# Mutating a nanobody against a DUF1836 protein

A phenylalanine sits in a loop of the target, a DUF1836 domain-containing protein, just after a proline and an aspartate. This loop and nearby helices offer a nanobody binder a mix of hydrophobic and acidic side chains.

Target: MENFDIKLWLSDLDDHHLPKWEEFPDFELYMEQLVSLGNSYLACFSETPLTSSMINSYVKKGLMSRPEKKRYRAEHIAELIVISLLKTTYPLETIRNCIERVIRDEESVQIAYDNFSDRFNQTLHALYSGNDSISIKMPATKLECVSISEELAVRAVIYRLVSQKIMSSKNE

Starting nanobody: EVQLVESGGGLVQAGGSLGLSCSASGLTFSILQTGWYRQAPGKQREFVARIQDDGRTKYADTVKGRFTISRDNAKNTVYLQMNSLKPEDTAVYYCSSFLDSGRWYWGQGTLVTVSS

Folding the sequences together gives this model.
């Protein structure tokens, strides 16, 4: 594998971590701006460009909140990031159920998103630094079961991304 | 091509003040928001302050009351006045602008070192 350096690629990937909620633009966005922003945030994590048709489909299927007067806010940006990452690994029905549970079980979309972003970025950094490990303990509570499932989902997305990159990389 | 250039970084003693500027050029779209971010060695980049096109501002709790963001629209320049500097403020400071194209643009950064 002389032409592909996984350590260099992982380093670059780690540098392009997911944004936190406070890093989102504090503006109501039109669809074109949302598509452009979403693609810029997801460029390192997805090979499929985001389109307005995809966003409209997510709203129609109830995965993503409806815009108000064709305007999109921070909660829509957060939902779009989560949907786009999980879509690589999970069917949309599973993603919808997960998002509904997060909204129902968390105080705010902001808190839920920042927890997801932190978990994603920490897992990515641990993988790059060679410290990634997982020890599954029997959860004692429903909350612990949910926390472990979220950690495993984030890992599944990241491990699929890394393995797909290695398998699709050209030798030469 | 859109370019953001930071200037004003340097070495300053704790308790001192420093002013940063971020000049924008090559604009084909309007700037909706400009912010300052900083990254200390071995740490993740963190938000410092931002100013919107209508003049509204926001500050990170760690800098509130010490830092002031302002703008000169005629010069396409955003300023960060940093007062009462602490060694913890040592970092590379980046400016970033969100344009109405839906894109973020980033400067190359300017180093601020606060010695005790």
């Amino acid at each position: 594998m002389e032409n592909f350096d996984i350590k260099l690629w992982l380093s670059d990937l780690d540098d392009h971590h997911l944004p936190k909620w406070e890093e989102f633009p504090d503006f109501e966005l039109y669809m074109e701006q949302l598509v452009s922003l979403g693609n810029s945030y997801l460029a390192c994590f997805s090979e499929t460009p985001l389109t307005s048709s995809m966003i409209n489909s997510y709203v129609k299927k109830g995965l993503m909140s409806r815009p108000e007067k064709k305007r999109y806010r921070a909660e829509h940006i957060a939902e779009l990031i989560v949907i786009s990452l999980l879509k690589t690994t999970y069917p949309l029905e599973t993603i919808r159920n997960c998002i509904e549970r997060v909204i129902r079980d968390e105080e705010s979309v902001q808190i839920a998103y920042d927890n997801f972003s932190d978990r994603f970025n920490q897992t990515l950094h641990a993988l790059y630094s060679g410290n990634d490990s997982i020890s599954i303990k029997m959860p004692a509570t429903k909350l612990e079961c949910v926390s472990i499932s979220e950690e495993l989902a984030v890992r599944a997305v990241i491990y699929r991304l890394v393995s797909q990159k290695i398998m699709s990389s050209k030798n030469e | 091509e859109v370019q953001l250039v930071e200037s004003g970084g340097g070495l300053v003693q704790a308790g001192g003040s420093l002013g940063l500027s971020c000049s924008a050029s090559g604009l084909t779209f309007s700037i909706l928001q400009t912010g300052w971010y900083r990254q200390a060695p071995g740490k993740q980049r963190e938000f410092v302050a931002r100013i919107q096109d209508d003049g509204r501002t926001k500050y990170a709790d760690t800098v509130k009351g010490r830092f002031t963001i302002s703008r000169d629209n005629a010069k396409n320049t955003v300023y960060l006045q940093m007062n009462s500097l602490k060694p913890e403020d040592t970092a590379v400071y980046y400016c970033s602008s969100f344009l109405d194209s839906g894109r973020w643009y980033w400067g190359q950064g300017t180093l601020v070192t606060v010695s005790s």

Every structure and every effect on binding here is computed, not measured. Numbering runs sequentially along each chain, without an antibody scheme. Each mutant is made from, and compared with, the best design so far, called the reference.

## F29S

Q: What does trading a CDR1 phenylalanine for serine do?

A: F29S strengthens predicted binding and becomes the reference. Neither residue holds a lasting contact with the target, and binder F98 loses its packing against target L37, so the contacts don't explain the gain.

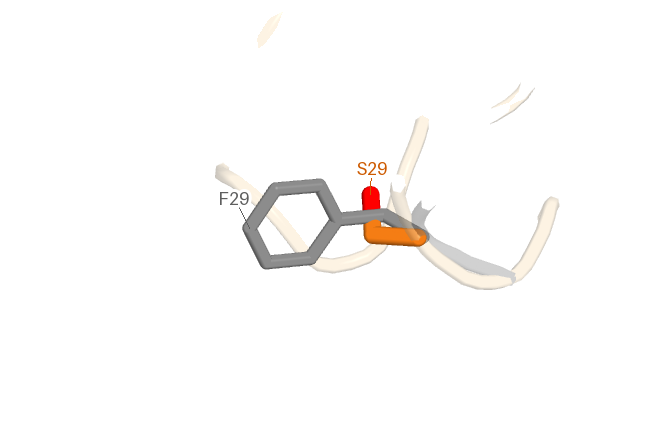
F29S, with no target residue near enough to draw; close-ups show old side chains in gray, new ones in orange and target residues in blue. Dashes in these pictures mark polar contacts in a single prediction; the discussion ignores those that don't recur across predictions.

## F98L

Q: How does leucine compare with phenylalanine in CDR3?

A: F98L comes out far behind in the prediction. The ring lies against target P25 and L29, whereas leucine meets P25 and L37, and binder Q33 lets go of target D26 and F27. The smaller side chain may support the loop less well.

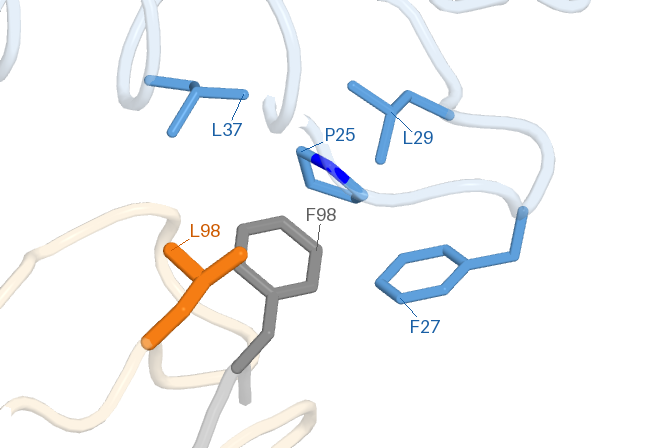
F98L beside target P25, F27, L29 and L37.

## W104L

Q: What if a CDR3 tryptophan becomes leucine?

A: W104L comes out ahead in the prediction and is kept. Tryptophan touches target P25 and hydrogen-bonds to Y41. Leucine gives up that bond and nestles against target L37 and Y41, while binder Y37 gains contact with target E23. A compact hydrophobic group may fit this helical patch better.

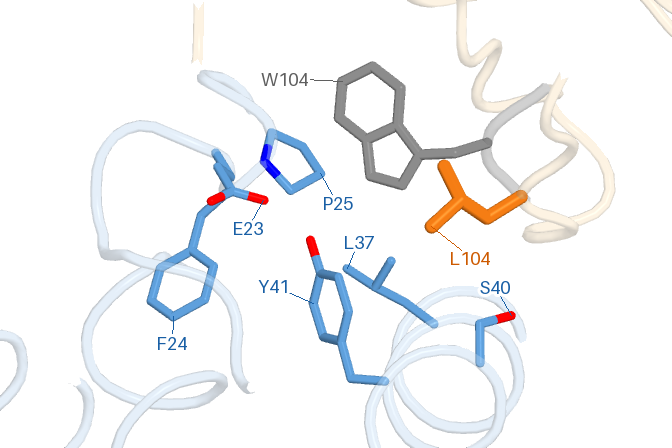
W104L with target P25, L37, S40 and Y41.

## L104Y

Q: And tyrosine at the same position?

A: Predicted binding is weaker with L104Y, so leucine stays. Tyrosine keeps target L37 but exchanges Y41 for S40, and salt bridges to target E23 and D26 disappear. The ring may nudge the nanobody out of position.

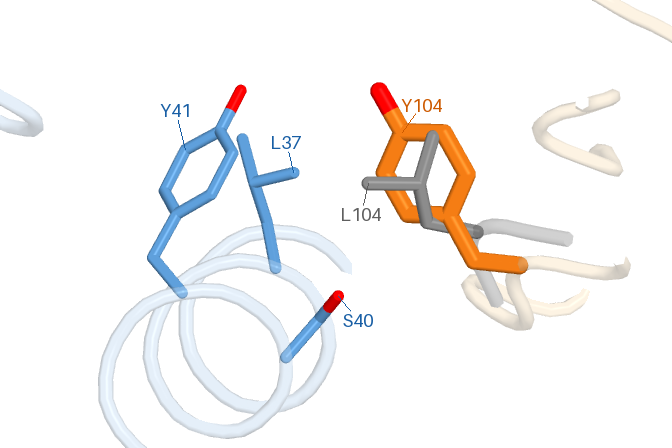
L104Y near target L37, S40 and Y41.

## F98E

Q: What happens with glutamate at CDR3 position 98?

A: F98E greatly weakens predicted binding. The reference's ring contacts target P25, F27, L29 and L37, a hydrophobic cluster that probably accommodates a charge poorly. The mutant cannot be placed reliably, so its contacts are unknown.

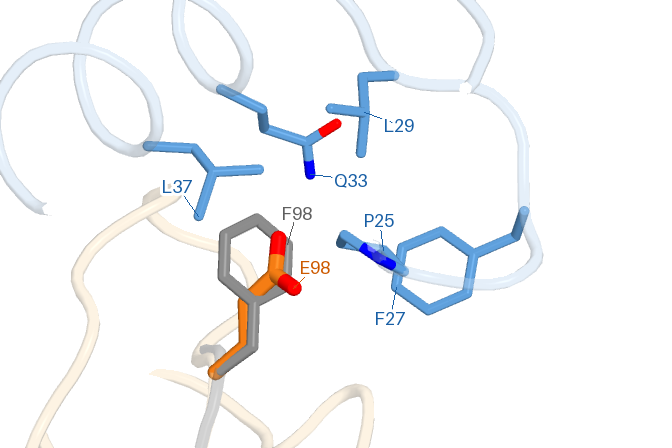
F98E overlaid on the reference's pose, with target P25, F27, L29 and L37.

## D100P

Q: How does proline fare in place of a CDR3 aspartate?

A: D100P leaves predicted binding about level and is not kept. Both residues hydrogen-bond to target Q33 through their backbone, which may be why the swap matters little.

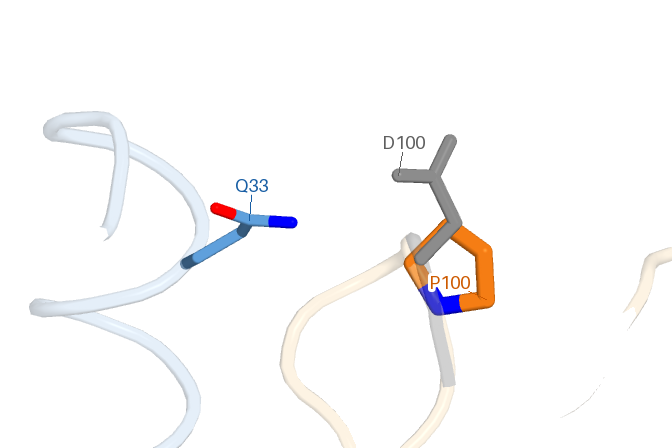
D100P next to target Q33.

## R50K

Q: What comes of exchanging one positive residue for another in CDR2?

A: R50K gives stronger predicted binding and joins the reference. Lysine preserves the salt bridge to target D26 and the hydrogen bond to the E22 backbone, and adds one to the F24 backbone. Its compact charged tip may sit more neatly among these carbonyls. Elsewhere, binder Q39 gains a bond to target D15, while binder R45 loses its salt bridge to target E23.

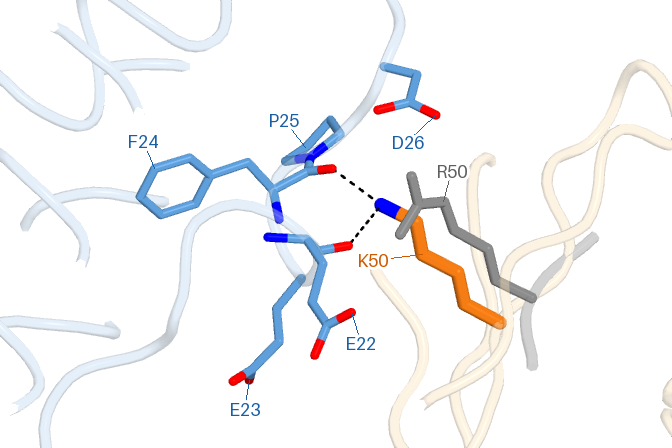
R50K alongside target E22, F24 and D26.

## R56G/D100T

Q: What about glycine in CDR2 together with threonine in CDR3?

A: R56G/D100T falls behind in the prediction. Arginine only grazes target D26, and glycine makes no stable contact. Threonine retains the backbone bond to target Q33 but lacks aspartate's side-chain bond. That loss might matter, although proline was tolerated there, and neither mutation can be blamed alone.

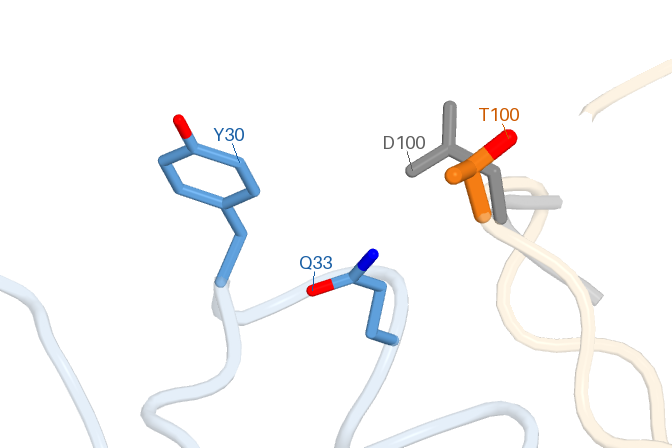
D100T beside target Q33.

## G102M

Q: What if a CDR3 glycine becomes methionine?

A: Predicted binding is much weaker with G102M. Glycine's backbone hydrogen-bonds to target S36. Methionine instead presses against target F27, Q33, S36 and L37, and the nanobody shifts, losing bonds to target E23, D15 and H125. The new packing seems to come at the expense of the wider interface.

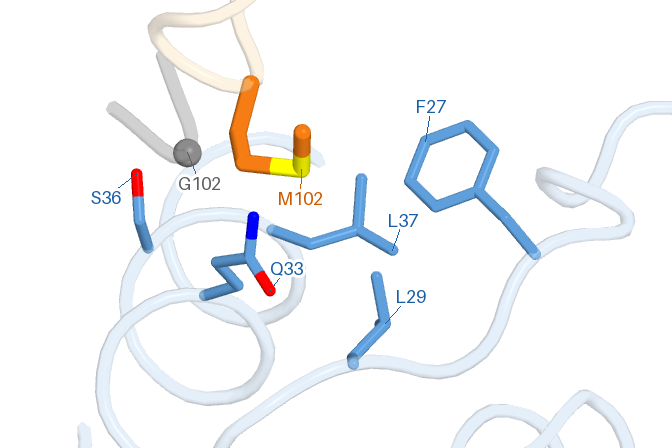
G102M among target F27, Q33, S36 and L37.

## L32I

Q: How does a CDR1 leucine compare with its isomer?

A: L32I lands far behind in the prediction. Both residues touch target F27, but binder Q52 loses its contact with that ring. Branching nearer the backbone may disturb local packing, though the contacts hardly explain so large a drop.

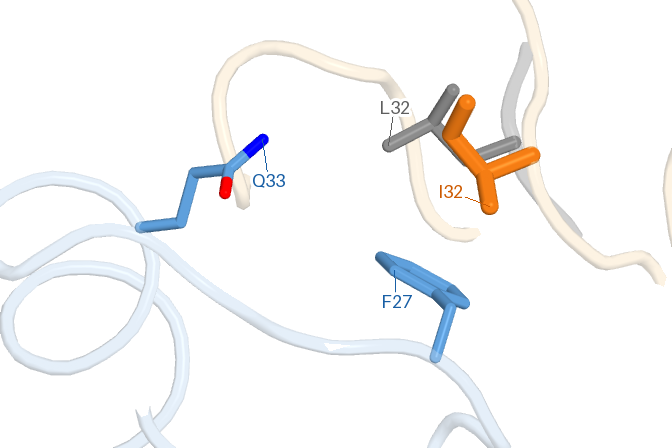
L32I with target F27 and Q33.

## R56I

Q: What does isoleucine do at CDR2 position 56?

A: R56I makes little difference to predicted binding, and arginine stays. Only a glancing contact with target D26 is lost, suggesting that this charge contributes little.

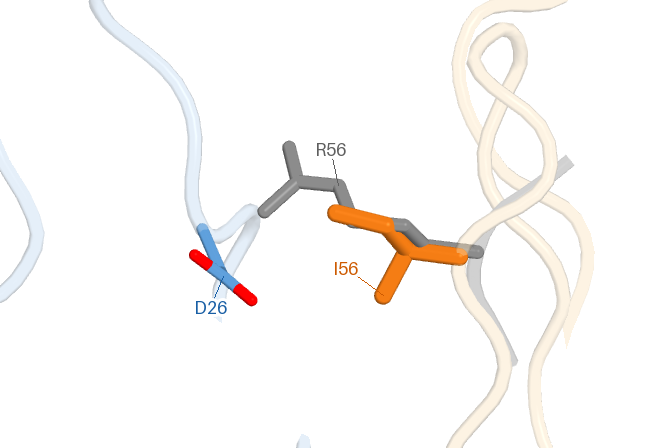
R56I near target D26.

## Q33L/G102E

Q: How does leucine in CDR1 combine with glutamate in CDR3?

A: Q33L/G102E comes out ahead in the prediction, and both mutations carry forward. Binder position 33 trades a hydrogen bond to the target's E23 backbone for packing against P25, a plausible partner for leucine. Glutamate loses glycine's bond to target S36 and merely brushes it. Binder F98 leaves target P25, F27 and L29 and picks up S36. Either mutation, or both, could be responsible.

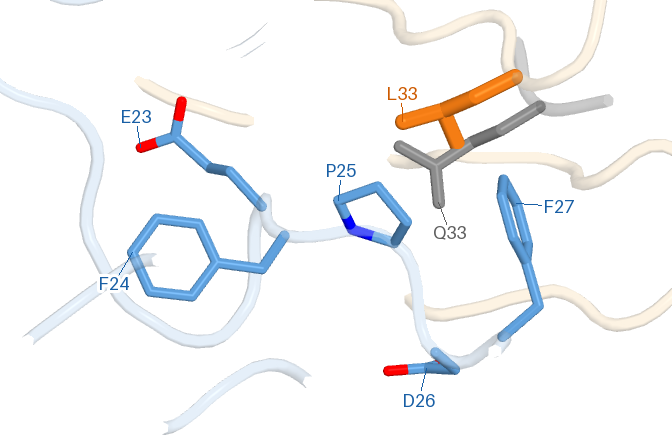
Q33L beside target E23, P25 and F27.

## Q52F

Q: What follows when a CDR2 glutamine becomes phenylalanine?

A: Q52F sharply weakens predicted binding. The ring keeps contact with target D26 and F27 and adds P25, but cannot replace glutamine's hydrogen bond to the D26 backbone. Binder K50 also loses its salt bridge to D26, although binder R56 forms one. Extra packing apparently cannot repay the disrupted polar network.

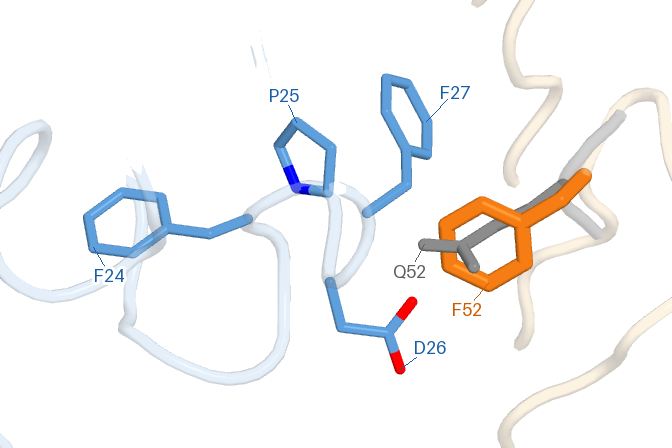
Q52F with target P25, D26 and F27.

## L33H/L104M

Q: What if these CDR1 and CDR3 leucines become histidine and methionine?

A: L33H/L104M trails the reference in the prediction. Histidine touches target F27 as well as P25, and methionine repeats leucine's contacts with target L37, S40 and Y41. The contacts reveal neither the cause nor which mutation is responsible.

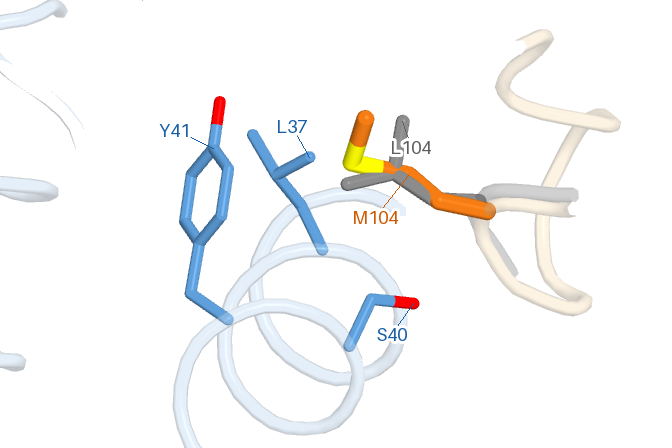
L104M against target L37, S40 and Y41.

## F98H

Q: How does a polar ring fare at CDR3 position 98?

A: With F98H, predicted binding is weaker. Phenylalanine contacts target Q33, S36 and L37, while histidine keeps only L37, and target D26 switches its salt bridge from binder K50 to R56. A larger, nonpolar ring probably covers this surface better.

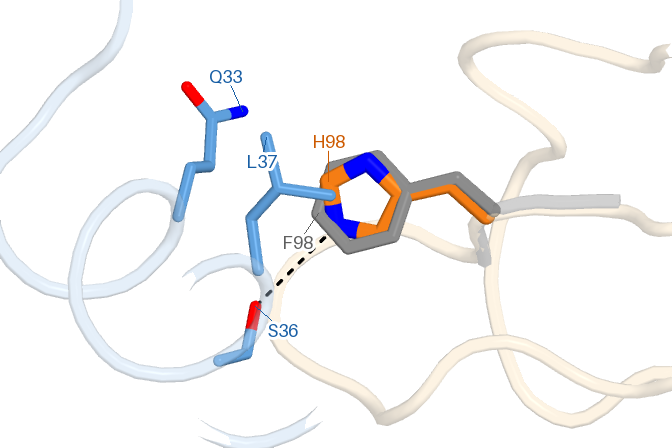
F98H near target Q33, S36 and L37.

## F29S/Q33L/R50K/G102E/W104L

The best design carries these five mutations. Its predicted binding is far stronger than the starting nanobody's, and its interface is modelled with confidence.

Final nanobody: EVQLVESGGGLVQAGGSLGLSCSASGLTSSILLTGWYRQAPGKQREFVAKIQDDGRTKYADTVKGRFTISRDNAKNTVYLQMNSLKPEDTAVYYCSSFLDSERLYWGQGTLVTVSS

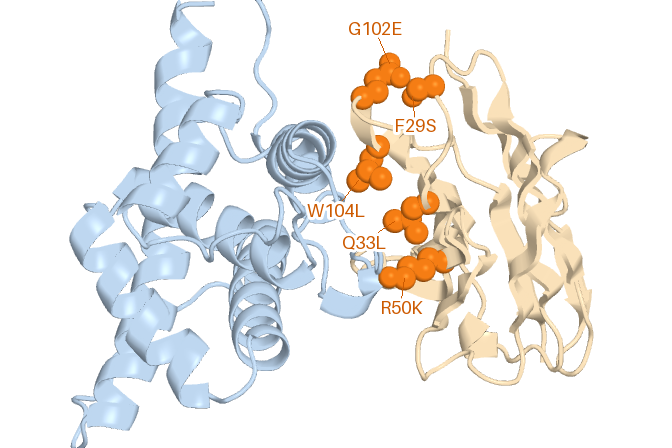
The final complex, with the target pale blue, the binder pale orange and side chains that differ from the start as orange spheres.

## What this target wants

At the target's loop, the predictions favor polar partners flanked by hydrophobic ones. Binder K50 pairs with target D26, and both K50 and Q52 bond to the target's backbone. Binder L32 covers target F27, and binder L33, which arrived together with E102, meets target P25.

Along the helix carrying target L37, they favor phenylalanine at binder position 98, and leucine over tryptophan or tyrosine at 104. The binder's framework extends the interface, with Y37 and F47 near target E23, and Q39 and Q44 at target D15 and D14, though these positions were never varied.

The predictions disfavor smaller or polar replacements at binder position 98, isoleucine at 32, phenylalanine at 52 and methionine at 102. Those last two suggest avoiding hydrophobic bulk that adds local contact while displacing hydrogen bonds elsewhere.